Researcher: We have a nanobody, numbered sequentially along its chain, and a target, the phosphopantetheine-binding protein from Streptomyces.
Target sequence: MPLNSARFELTQVRADILSLLGEHIPVQEGVPDDEDLSARGLTSMAIVALIYSIEDHFEVEIPESQMQLRNFLTVKGITEIVLANQR
Starting binder: EVQLQASGGGLVQAGGSLRLSCAASGSNFRFYSYAWYRQSPGKERELVAKSRGRRTEYADSVKGRFTISNDAAKNTVDLQMNSLKPEDTAVYYCNAEPGRIVRAFIGAKDVWGQGTQVTVSS

Backbone model:
């Protein structure tokens, strides 16, 4: 069940990302995966702070090639970045 | 987006002490590494002390005499200078070097404070 293993890791990663996002924007009512987080007030500097928190929490190093604004504007984008850089 | 203001320089007798302070204003203090440099007339600016996270680096000429410290609550980076010698006479500058993410994501570059004069008389 490779989908079941991926779901379990994705669910935990997504939950942790929402917790980290909650330090910067409101997340208590749920955040659709495709919602543009800038509409909730996520600023460029908050994204920088979020990336530092992500690297610390997940113990990953996000490559410079993936440090583009568009990759961090949705919960889905952020989750995919983390999953792709886990070792 | 950090702005730096250095202070604490002055005239001091050899063997004396001074404490330099670098106040960082603006947002994002935690996203930079901080250092003190100095420059004597006719010479190149040289690193004196650098603080990166919990690690510190010192020029050989100041080891054991100078201590760099960060105070995140006050957004300051201090240089405690003890056992001062006439050769420590220089204009001292604080520097903020952007961390990897801030440099890559928003194009941040090094920030320099205005200098503060330290003069050590014999």
């Amino acid at each position: 069940m490779p989908l079941n293993s991926a779901r379990f890791e994705l669910t935990q990663v997504r939950a942790d990302i929402l917790s980290l996002l909650g330090e910067h924007i409101p997340v208590q009512e749920g955040v659709p995966d495709d919602e543009d987080l800038s509409a909730r007030g996520l600023t460029s500097m908050a994204i920088v702070a979020l990336i530092y928190s992500i690297e610390d929490h997940f113990e990953v190093e996000i490559p410079e090639s993936q440090m583009q604004l568009r990759n961090f504007l949705t919960v889905k984008g952020i989750t995919e970045i983390v999953l792709a850089n886990q070792r | 987006e950090v702005q730096l203001q250095a202070s604490g320089g002055g005239l001091v007798q050899a063997g004396g002490s001074l404490r330099l302070s670098c106040a960082a204003s603006g947002s994002n203090f935690r996203f930079y590494s901080y250092a003190w440099y100095r420059q004597s007339p006719g010479k190149e600016r040289e690193l004196v002390a650098k603080s990166r996270g919990r690690r510190t680096e010192y020029a050989d000429s100041v080891k054991g005499r100078f201590t760099i410290s960060n105070d995140a609550a006050k957004n300051t980076v201090d240089l405690q200078m003890n056992s001062l010698k006439p050769e420590d006479t220089a204009v001292y500058y604080c520097n903020a070097e952007p961390g990897r993410i801030v440099r890559a994501f928003i194009g941040a570059k090094d920030v320099w404070g205005q200098g503060t004069q330290v003069t050590v008389s014999s």
How does the binder sit?

Modeller: On a greasy patch ringed by acids. Target residues Met45, Val48, Ile51 and Tyr52 line helices, Met67 lies in a nearby loop, and Glu55, Glu61 and Glu64 supply negative charge. From the binder's CDR1, Asn28 and Phe31 reach Met45, and Phe31 also covers Val48, Ala49 and Tyr52. The rest is CDR3, residues 100 to 106. Nothing here is measured: the structures and the binding effects are all computational predictions.

Researcher: The first mutant pairs Phe31 to Ile with Ile101 to Gly. Binder Ile101 touches target Val48, Ile51, Tyr52 and Met67. Does binding to the target get worse or better?

Modeller: Far worse, most likely. The model finds no placement it trusts, so there are no new contacts to read. Both substitutions shrink greasy side chains, which plausibly costs contact area. The starting design remains the current lead.

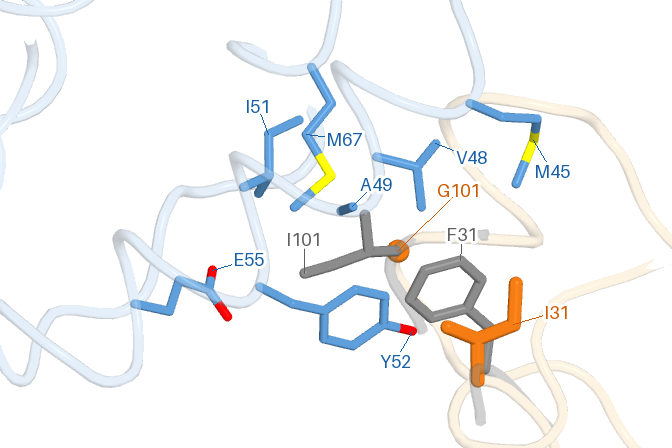
Phe31 to Ile and Ile101 to Gly laid onto the earlier design's pose, with old side chains gray, new ones orange and target residues such as Met45, Val48 and Tyr52 blue. Here and below, any dashes link polar atoms that lie close in one sampled model; a bond that most other predictions lack is treated as absent in the text.

Researcher: Next, Ile101 to Pro with Phe105 to Leu. Phe105 spreads over target Ile47, Val48, Ile51, Met67, Gln68, Leu69 and Phe72. Weaker or stronger?

Modeller: Stronger, by prediction, so both substitutions carry forward. Pro101 keeps Ile51, Tyr52 and Met67; Leu105 keeps Val48, Met67, Gln68 and Leu69. Elsewhere, Phe31's backbone gains a hydrogen bond to Tyr52, Arg100 reaches Met67, and Ile106 reaches Ser44. Proline's stiffness may help hold the loop in shape, though the pair can't be separated.

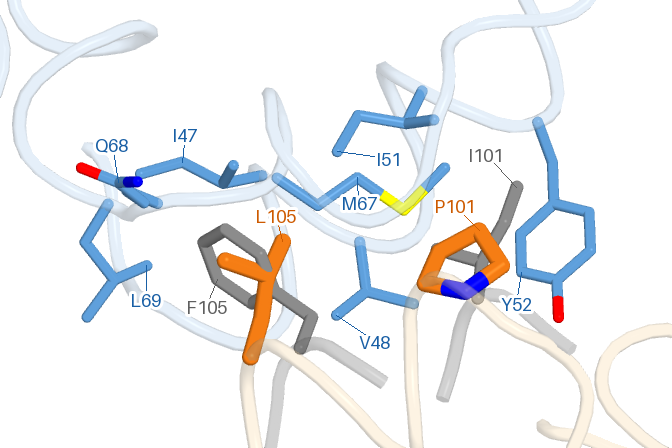
Ile101 to Pro and Phe105 to Leu, near target Val48, Ile51, Tyr52, Met67 and Leu69.

Researcher: On that lead, take Arg30 to Ser and Val102 to Met. Arg30 only grazes Ala49 and Tyr52, and Val102 has slight contact with Val48 and Tyr52. Does this reduce how well the binder holds onto the target?

Modeller: No, the predicted hold is about unchanged, and the lead stays. Ser30 has no lasting contact, while Met102 settles on Met45 and Val48, and Pro101 also meets Val48. The extra greasy contact may simply offset what the arginine gave.

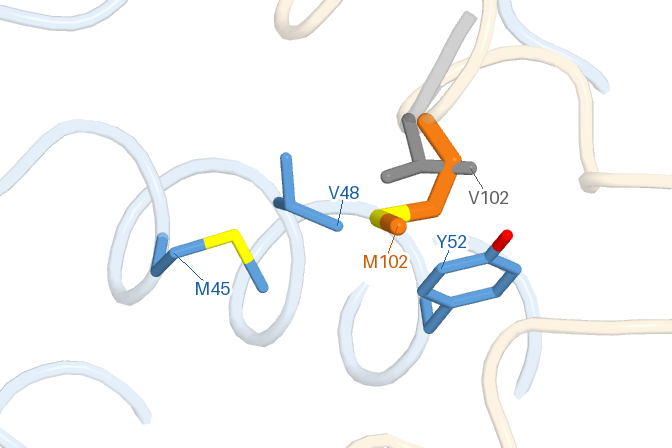
Val102 to Met, beside target Met45, Val48 and Tyr52.

Researcher: Now Arg100 to Lys with Pro101 to Ile. Arg100 forms a salt bridge with Glu55, touches Glu61 and Met67, and hydrogen-bonds to the backbone of Ile62. Is this mutant going to bind the target worse?

Modeller: Yes, much worse, by prediction; the lead stands. No reliable pose emerges. Lysine keeps the positive charge, so charge alone doesn't explain the loss. Ile101 gives up proline's stiffness, which may matter more.

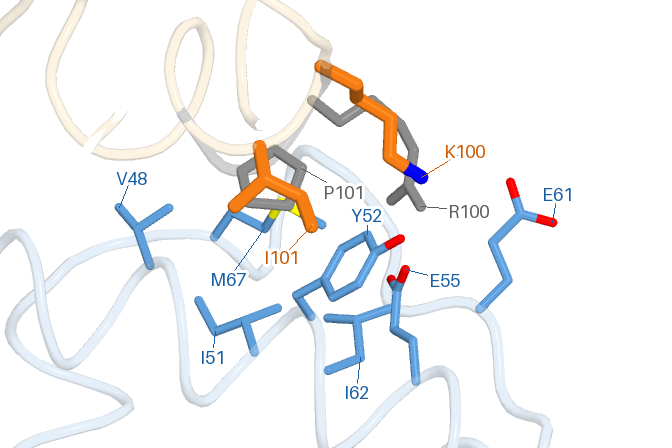
Arg100 to Lys and Pro101 to Ile, near target Glu55, Glu61, Ile62 and Met67.

Researcher: Then Pro101 to Gly and Leu105 to Met. Pro101 sits on Ile51, Tyr52 and Met67, and Leu105 on Val48, Met67, Gln68 and Leu69. Does the binder attach better than before?

Modeller: No, it is expected to attach far less well, so the lead is unchanged. The model can't place the mutant dependably. Glycine is both smaller and more flexible than proline, a likely handicap, but methionine's share is unknown.

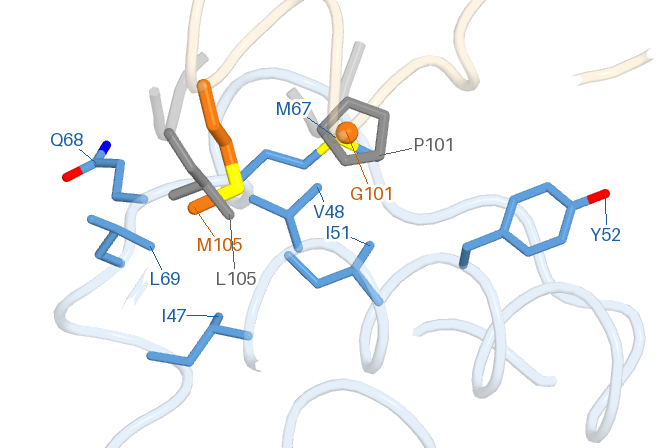
Pro101 to Gly and Leu105 to Met, near target Val48, Ile51, Tyr52, Met67 and Leu69.

Researcher: What about three substitutions: Asn28 to Leu, Gly99 to Val and Ile106 to Val? Asn28 lightly touches Met45, Gly99 brushes Tyr52, and Ile106 covers Ser44, Met45 and Val48. Does binding get worse or better?

Modeller: Worse, most likely, and the lead stays. Val99 now rests on Tyr52 and Leu28 still only grazes Met45, but Val106 keeps no stable contact. Phe31's backbone bond to Tyr52 and Arg103's salt bridge with Glu64 also vanish. Valine's shorter side chain may fall short of the helix.

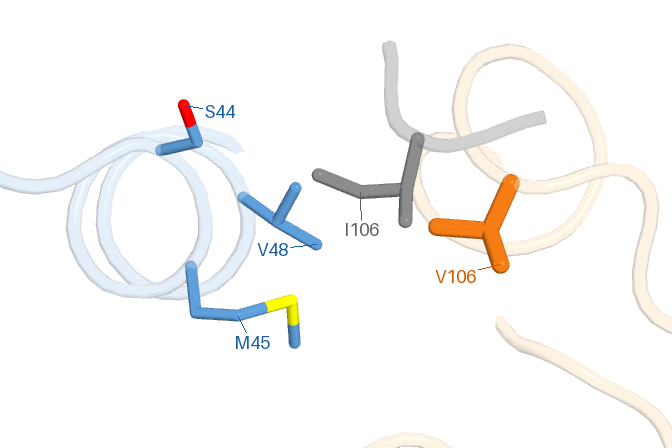
Ile106 to Val, beside target Ser44, Met45 and Val48.

Researcher: Another triple: Asn28 to Ile, Phe31 to Asn and Arg103 to Ser. In the lead, Phe31 covers Met45, Val48, Ala49 and Tyr52, and Arg103 pairs with Glu64. Weaker or stronger?

Modeller: Much weaker, in the model's estimate; nothing carries forward. There is no dependable pose. Putting polar asparagine where an aromatic ring covers greasy residues is a likely problem, though losing Arg103's charge could contribute.

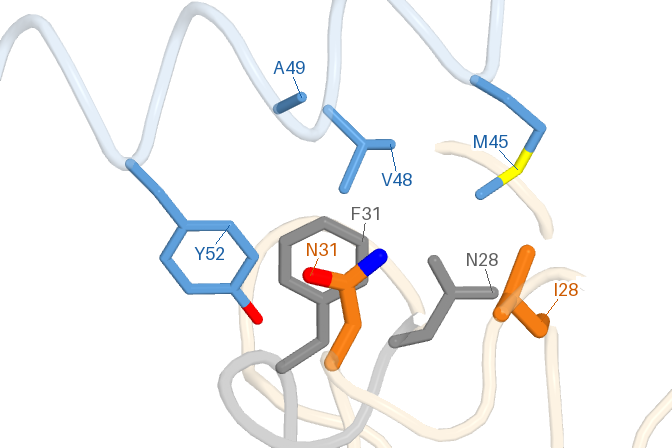
Phe31 to Asn and Asn28 to Ile, near target Met45, Val48, Ala49 and Tyr52.

Researcher: Does combining Gly99 to Ile with Ile106 to Glu reduce the hold? Gly99 makes slight contact with Tyr52, and Ile106 lies against Ser44, Met45 and Val48.

Modeller: Yes, the hold is predicted to drop sharply, and the lead remains. The new side chains have no trustworthy position. A charged glutamate facing Met45 and Val48 is a poor match, which probably hurts.

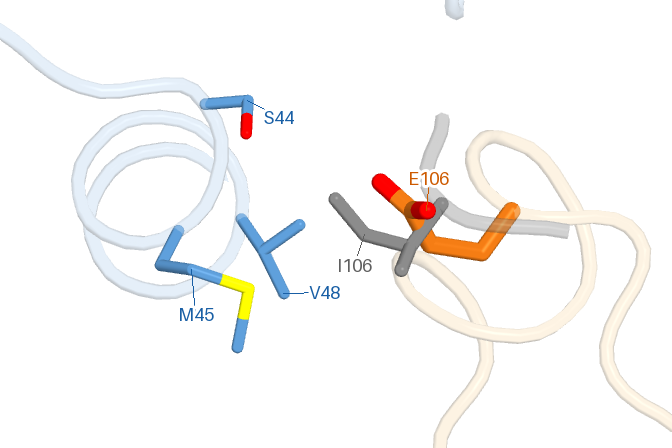
Ile106 to Glu, facing target Ser44, Met45 and Val48.

Researcher: Phe31 to Arg plus Leu105 to Glu comes next. Phe31 still has its four target neighbours and its backbone bond to Tyr52; Leu105 still covers Val48, Met67, Gln68 and Leu69. Is this mutant going to bind worse?

Modeller: Yes, far worse, by prediction. The lead holds, and the mutant's pose is too uncertain to interpret. Both substitutions place charge against largely greasy surface, a plausible cause.

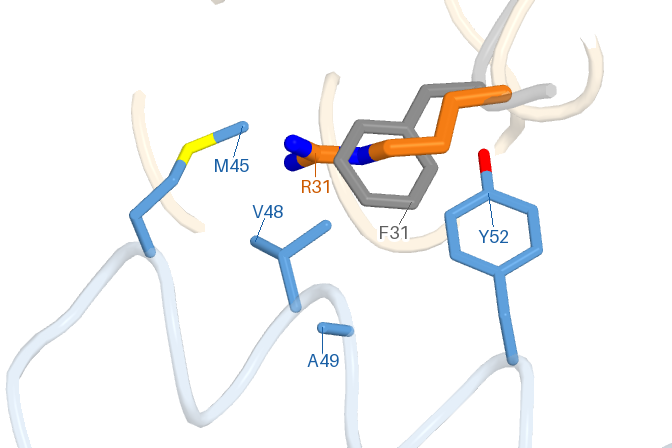
Phe31 to Arg laid onto the earlier design's pose, near target Met45, Val48, Ala49 and Tyr52.

Researcher: And Pro101 to Gly with Ile106 to Val? Pro101 touches Ile51, Tyr52 and Met67; Ile106 touches Ser44, Met45 and Val48. Does the binder attach better?

Modeller: No, much less well, the predictions say, and the lead is kept. Again no clear pose forms. Both side chains get smaller, so lost greasy contact is a reasonable guess.

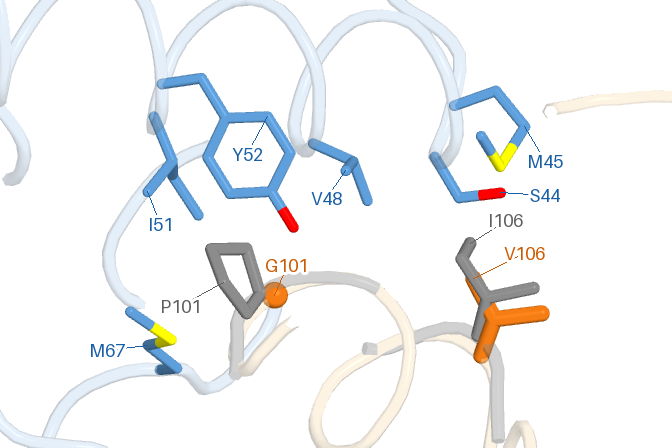
Pro101 to Gly and Ile106 to Val, near target Met45, Val48, Ile51, Tyr52 and Met67.

Researcher: Consider Arg100 to His, Val102 to Pro and Arg103 to Tyr. Arg100 pairs with Glu55 and bonds to the backbone of Ile62, Val102 grazes Val48 and Tyr52, and Arg103 pairs with Glu64. Worse or better?

Modeller: Far worse, most likely; the lead is untouched. The model offers no firm pose. Two arginines that face acids are gone, so lost charge pairing may contribute, but three substitutions together hide the main culprit.

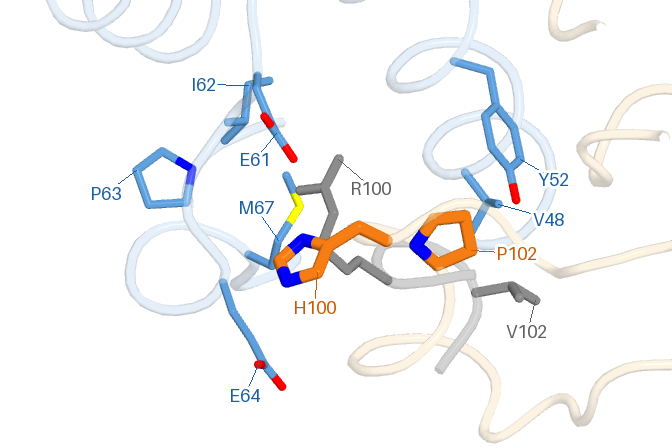
Arg100 to His and Val102 to Pro, near target Val48, Tyr52, Glu61, Ile62 and Glu64.

Researcher: Now Val102 to Tyr, Ala104 to Asn and Ile106 to Leu. Val102 has only that slight contact, Ala104 touches Glu64 and Met67, and Ile106 covers Ser44, Met45 and Val48. Weaker or stronger?

Modeller: Stronger, by prediction, and all three carry forward. Tyr102 rests on Met45 and Val48, Asn104 keeps Glu64 and Met67, and Leu106 keeps Met45 and Val48. Gly99's backbone gains a hydrogen bond to Tyr52, while Arg103 loses its salt bridge with Glu64. Tyrosine's larger aromatic side chain probably covers more greasy surface, but the three aren't tested apart.

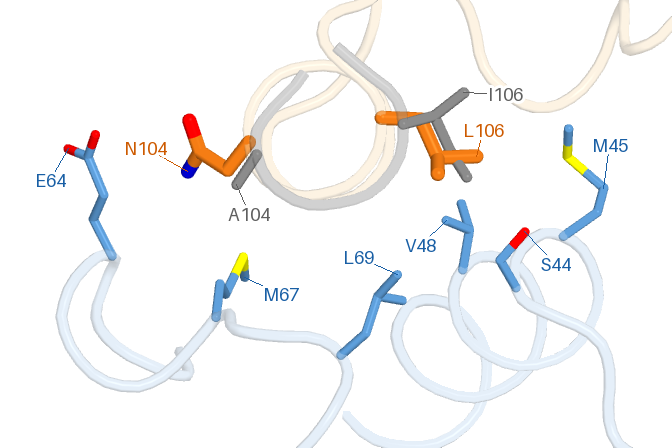
Ile106 to Leu and Ala104 to Asn, near target Met45, Val48, Glu64 and Met67.

Researcher: On the updated lead, does Arg30 to Leu with Pro101 to Leu reduce the hold? Arg30 just reaches Ala49, and Pro101 sits on Ile51, Tyr52 and Met67.

Modeller: Yes, greatly, according to the model, so the lead stays. No convincing pose appears. Leucine is greasy enough for the patch, so the loss of proline's rigidity is the likelier issue at 101.

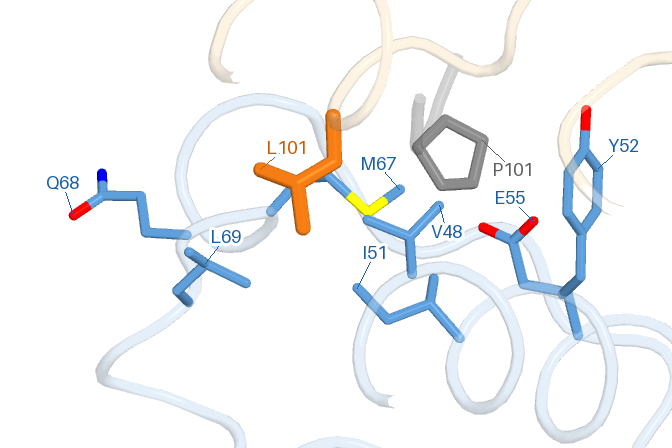
Pro101 to Leu, near target Val48, Ile51, Tyr52 and Met67.

Researcher: Is Pro101 to Arg with Tyr102 to Phe going to bind worse? Pro101 has the same three neighbours, and Tyr102 touches Met45 and Val48.

Modeller: Yes, far worse, by prediction, and the lead remains. Yet this pose is readable. Arg101 keeps all three neighbours and adds a salt bridge with Glu55, a side-chain bond to the backbone of Ile62 and a backbone bond to Tyr52. Phe102 keeps only Met45, while Leu106 gains Leu69. Arg100 loses its bond to Ile62, and Phe31 and Gly99 lose their backbone bonds to Tyr52. These contacts don't explain so large a drop.

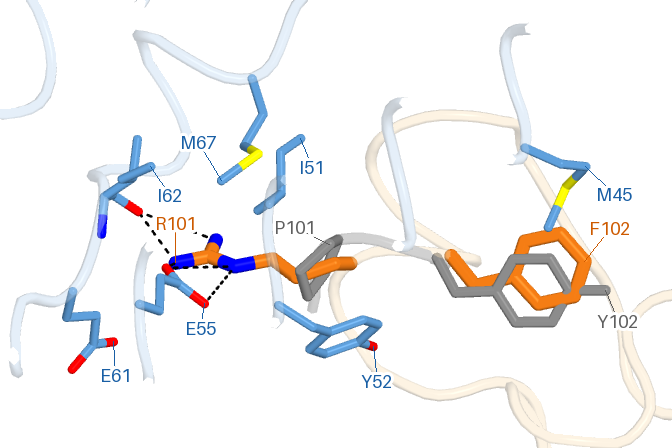
Pro101 to Arg and Tyr102 to Phe, near target Met45, Ile51, Tyr52, Glu55 and Ile62.

Researcher: Phe31 to Ile returns, now with Pro101 to Met. Phe31 covers Met45, Val48, Ala49 and Tyr52, and Pro101 is placed as before. Does the binder attach better?

Modeller: No, far less well, it is predicted. The lead stands, and the pose can't be relied on. Isoleucine is greasy but lacks the aromatic ring, which may be what Phe31's place needs.

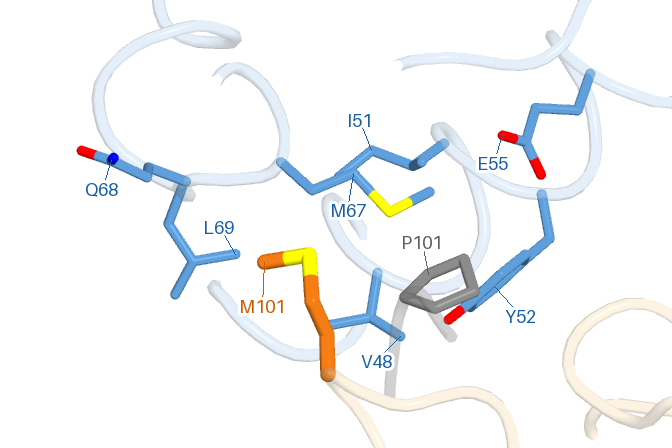
Pro101 to Met, near target Val48, Ile51, Tyr52 and Met67.

Researcher: Try Asn28 to Val and Pro101 to Phe. Asn28 rests on Met45, and Pro101 on Ile51, Tyr52 and Met67. Does binding get worse or better?

Modeller: Much worse, most likely; the lead is retained. The model reaches no settled pose. Phenylalanine is far bulkier than proline and may not fit there.

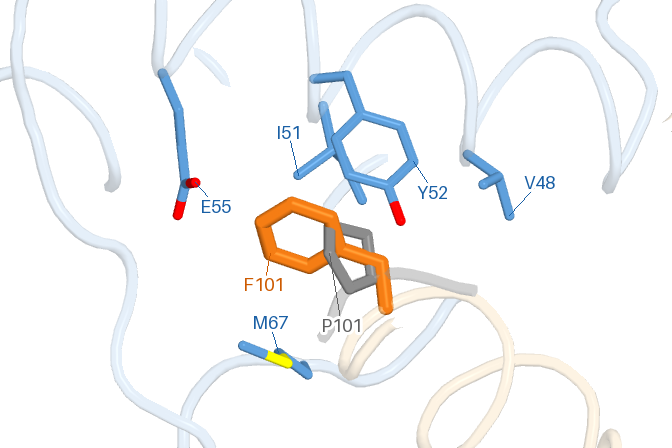
Pro101 to Phe, near target Val48, Ile51, Tyr52 and Met67.

Researcher: Next, Asn28 to His with Arg100 to Leu. Asn28 rests on Met45; Arg100 pairs with Glu55, touches Glu61 and bonds to the backbone of Ile62. Weaker or stronger?

Modeller: Stronger, by prediction, and both carry forward. His28 stays on Met45, while Leu100 turns to Glu64 and Met67. The salt bridge goes, but leucine has no charge to strip of water, which may compensate.

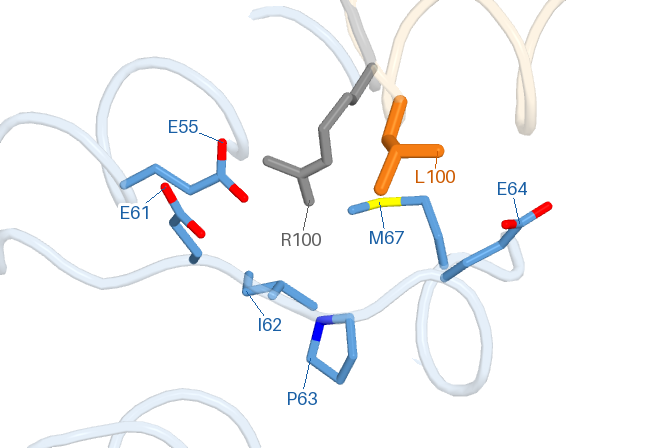
Arg100 to Leu, near target Glu55, Glu61, Ile62, Glu64 and Met67.

Researcher: And Phe31 to Ile with Tyr102 to Met? Phe31 has its usual four neighbours and its backbone bond to Tyr52; Tyr102 touches Met45, Val48 and Tyr52. Does this reduce the hold?

Modeller: Yes, by a wide margin, in the prediction. Ile31 keeps only Tyr52 and Met102 only Val48. His28 loses Met45 and Gly99 its backbone bond to Tyr52, though Pro101 gains Val48. Losing two aromatic rings probably uncovers too much of the patch.

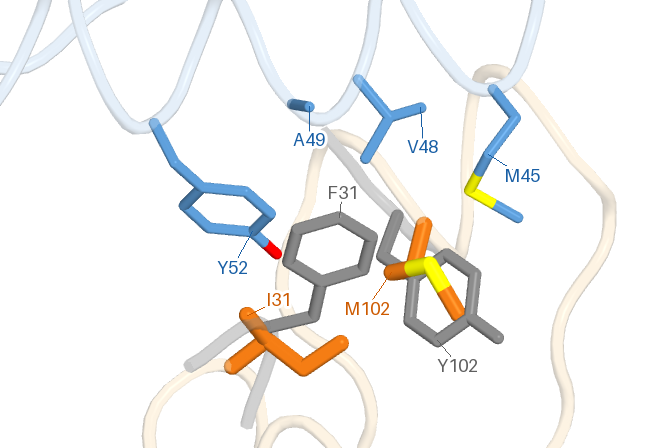
Phe31 to Ile and Tyr102 to Met, near target Met45, Val48, Ala49 and Tyr52.

Researcher: Which design finishes as the overall best?

Modeller: The lead with His28 and Leu100, which also carries Pro101, Tyr102, Asn104, Leu105 and Leu106. It is predicted to bind far better than the starting design, with moderate confidence in its interface.
Final binder: EVQLQASGGGLVQAGGSLRLSCAASGSHFRFYSYAWYRQSPGKERELVAKSRGRRTEYADSVKGRFTISNDAAKNTVDLQMNSLKPEDTAVYYCNAEPGLPYRNLLGAKDVWGQGTQVTVSS

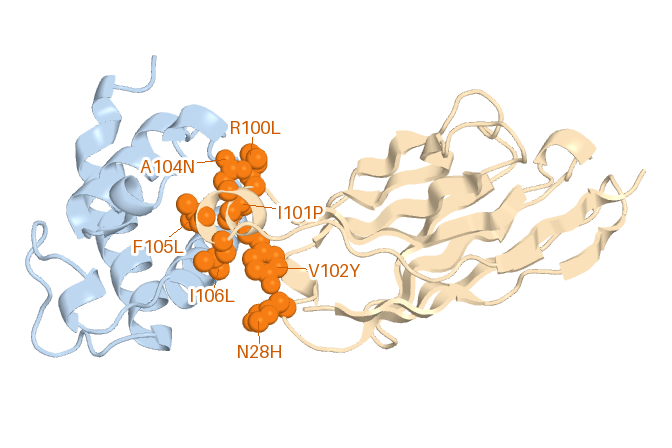
The whole final complex, target pale blue and binder pale orange, with the side chains that differ from the start as orange spheres.

Researcher: So what does this target want from a binder?

Modeller: The predictions favor a snug, mostly greasy surface over Met45, Val48, Tyr52 and Met67. Because every mutant combines substitutions, each lesson is provisional.

Keep phenylalanine at 31: isoleucine, asparagine and arginine all appear in much worse mutants. Keep proline at 101, where glycine, isoleucine, leucine, methionine, phenylalanine and arginine all do too. That range suggests the loop's shape matters as well as greasy contact.

At 105 and 106, leucine is favored. Avoid glutamate at either, and be wary of methionine at 105 and valine at 106. At 102, tyrosine looks best; methionine is neutral in one mutant and part of a large loss in another.

At 28, histidine is favored over leucine, isoleucine or valine. At 100, leucine can replace arginine despite the lost salt bridge, whereas lysine and histidine appear only in failing combinations. Leave 99 as glycine, since valine and isoleucine both come with losses. Asparagine at 104 is acceptable, but its own effect is unknown.

Charge pairs with the surrounding acids are possible extras: the final model has one between Arg55 and Glu61. They don't appear to substitute for a well-fitted greasy core.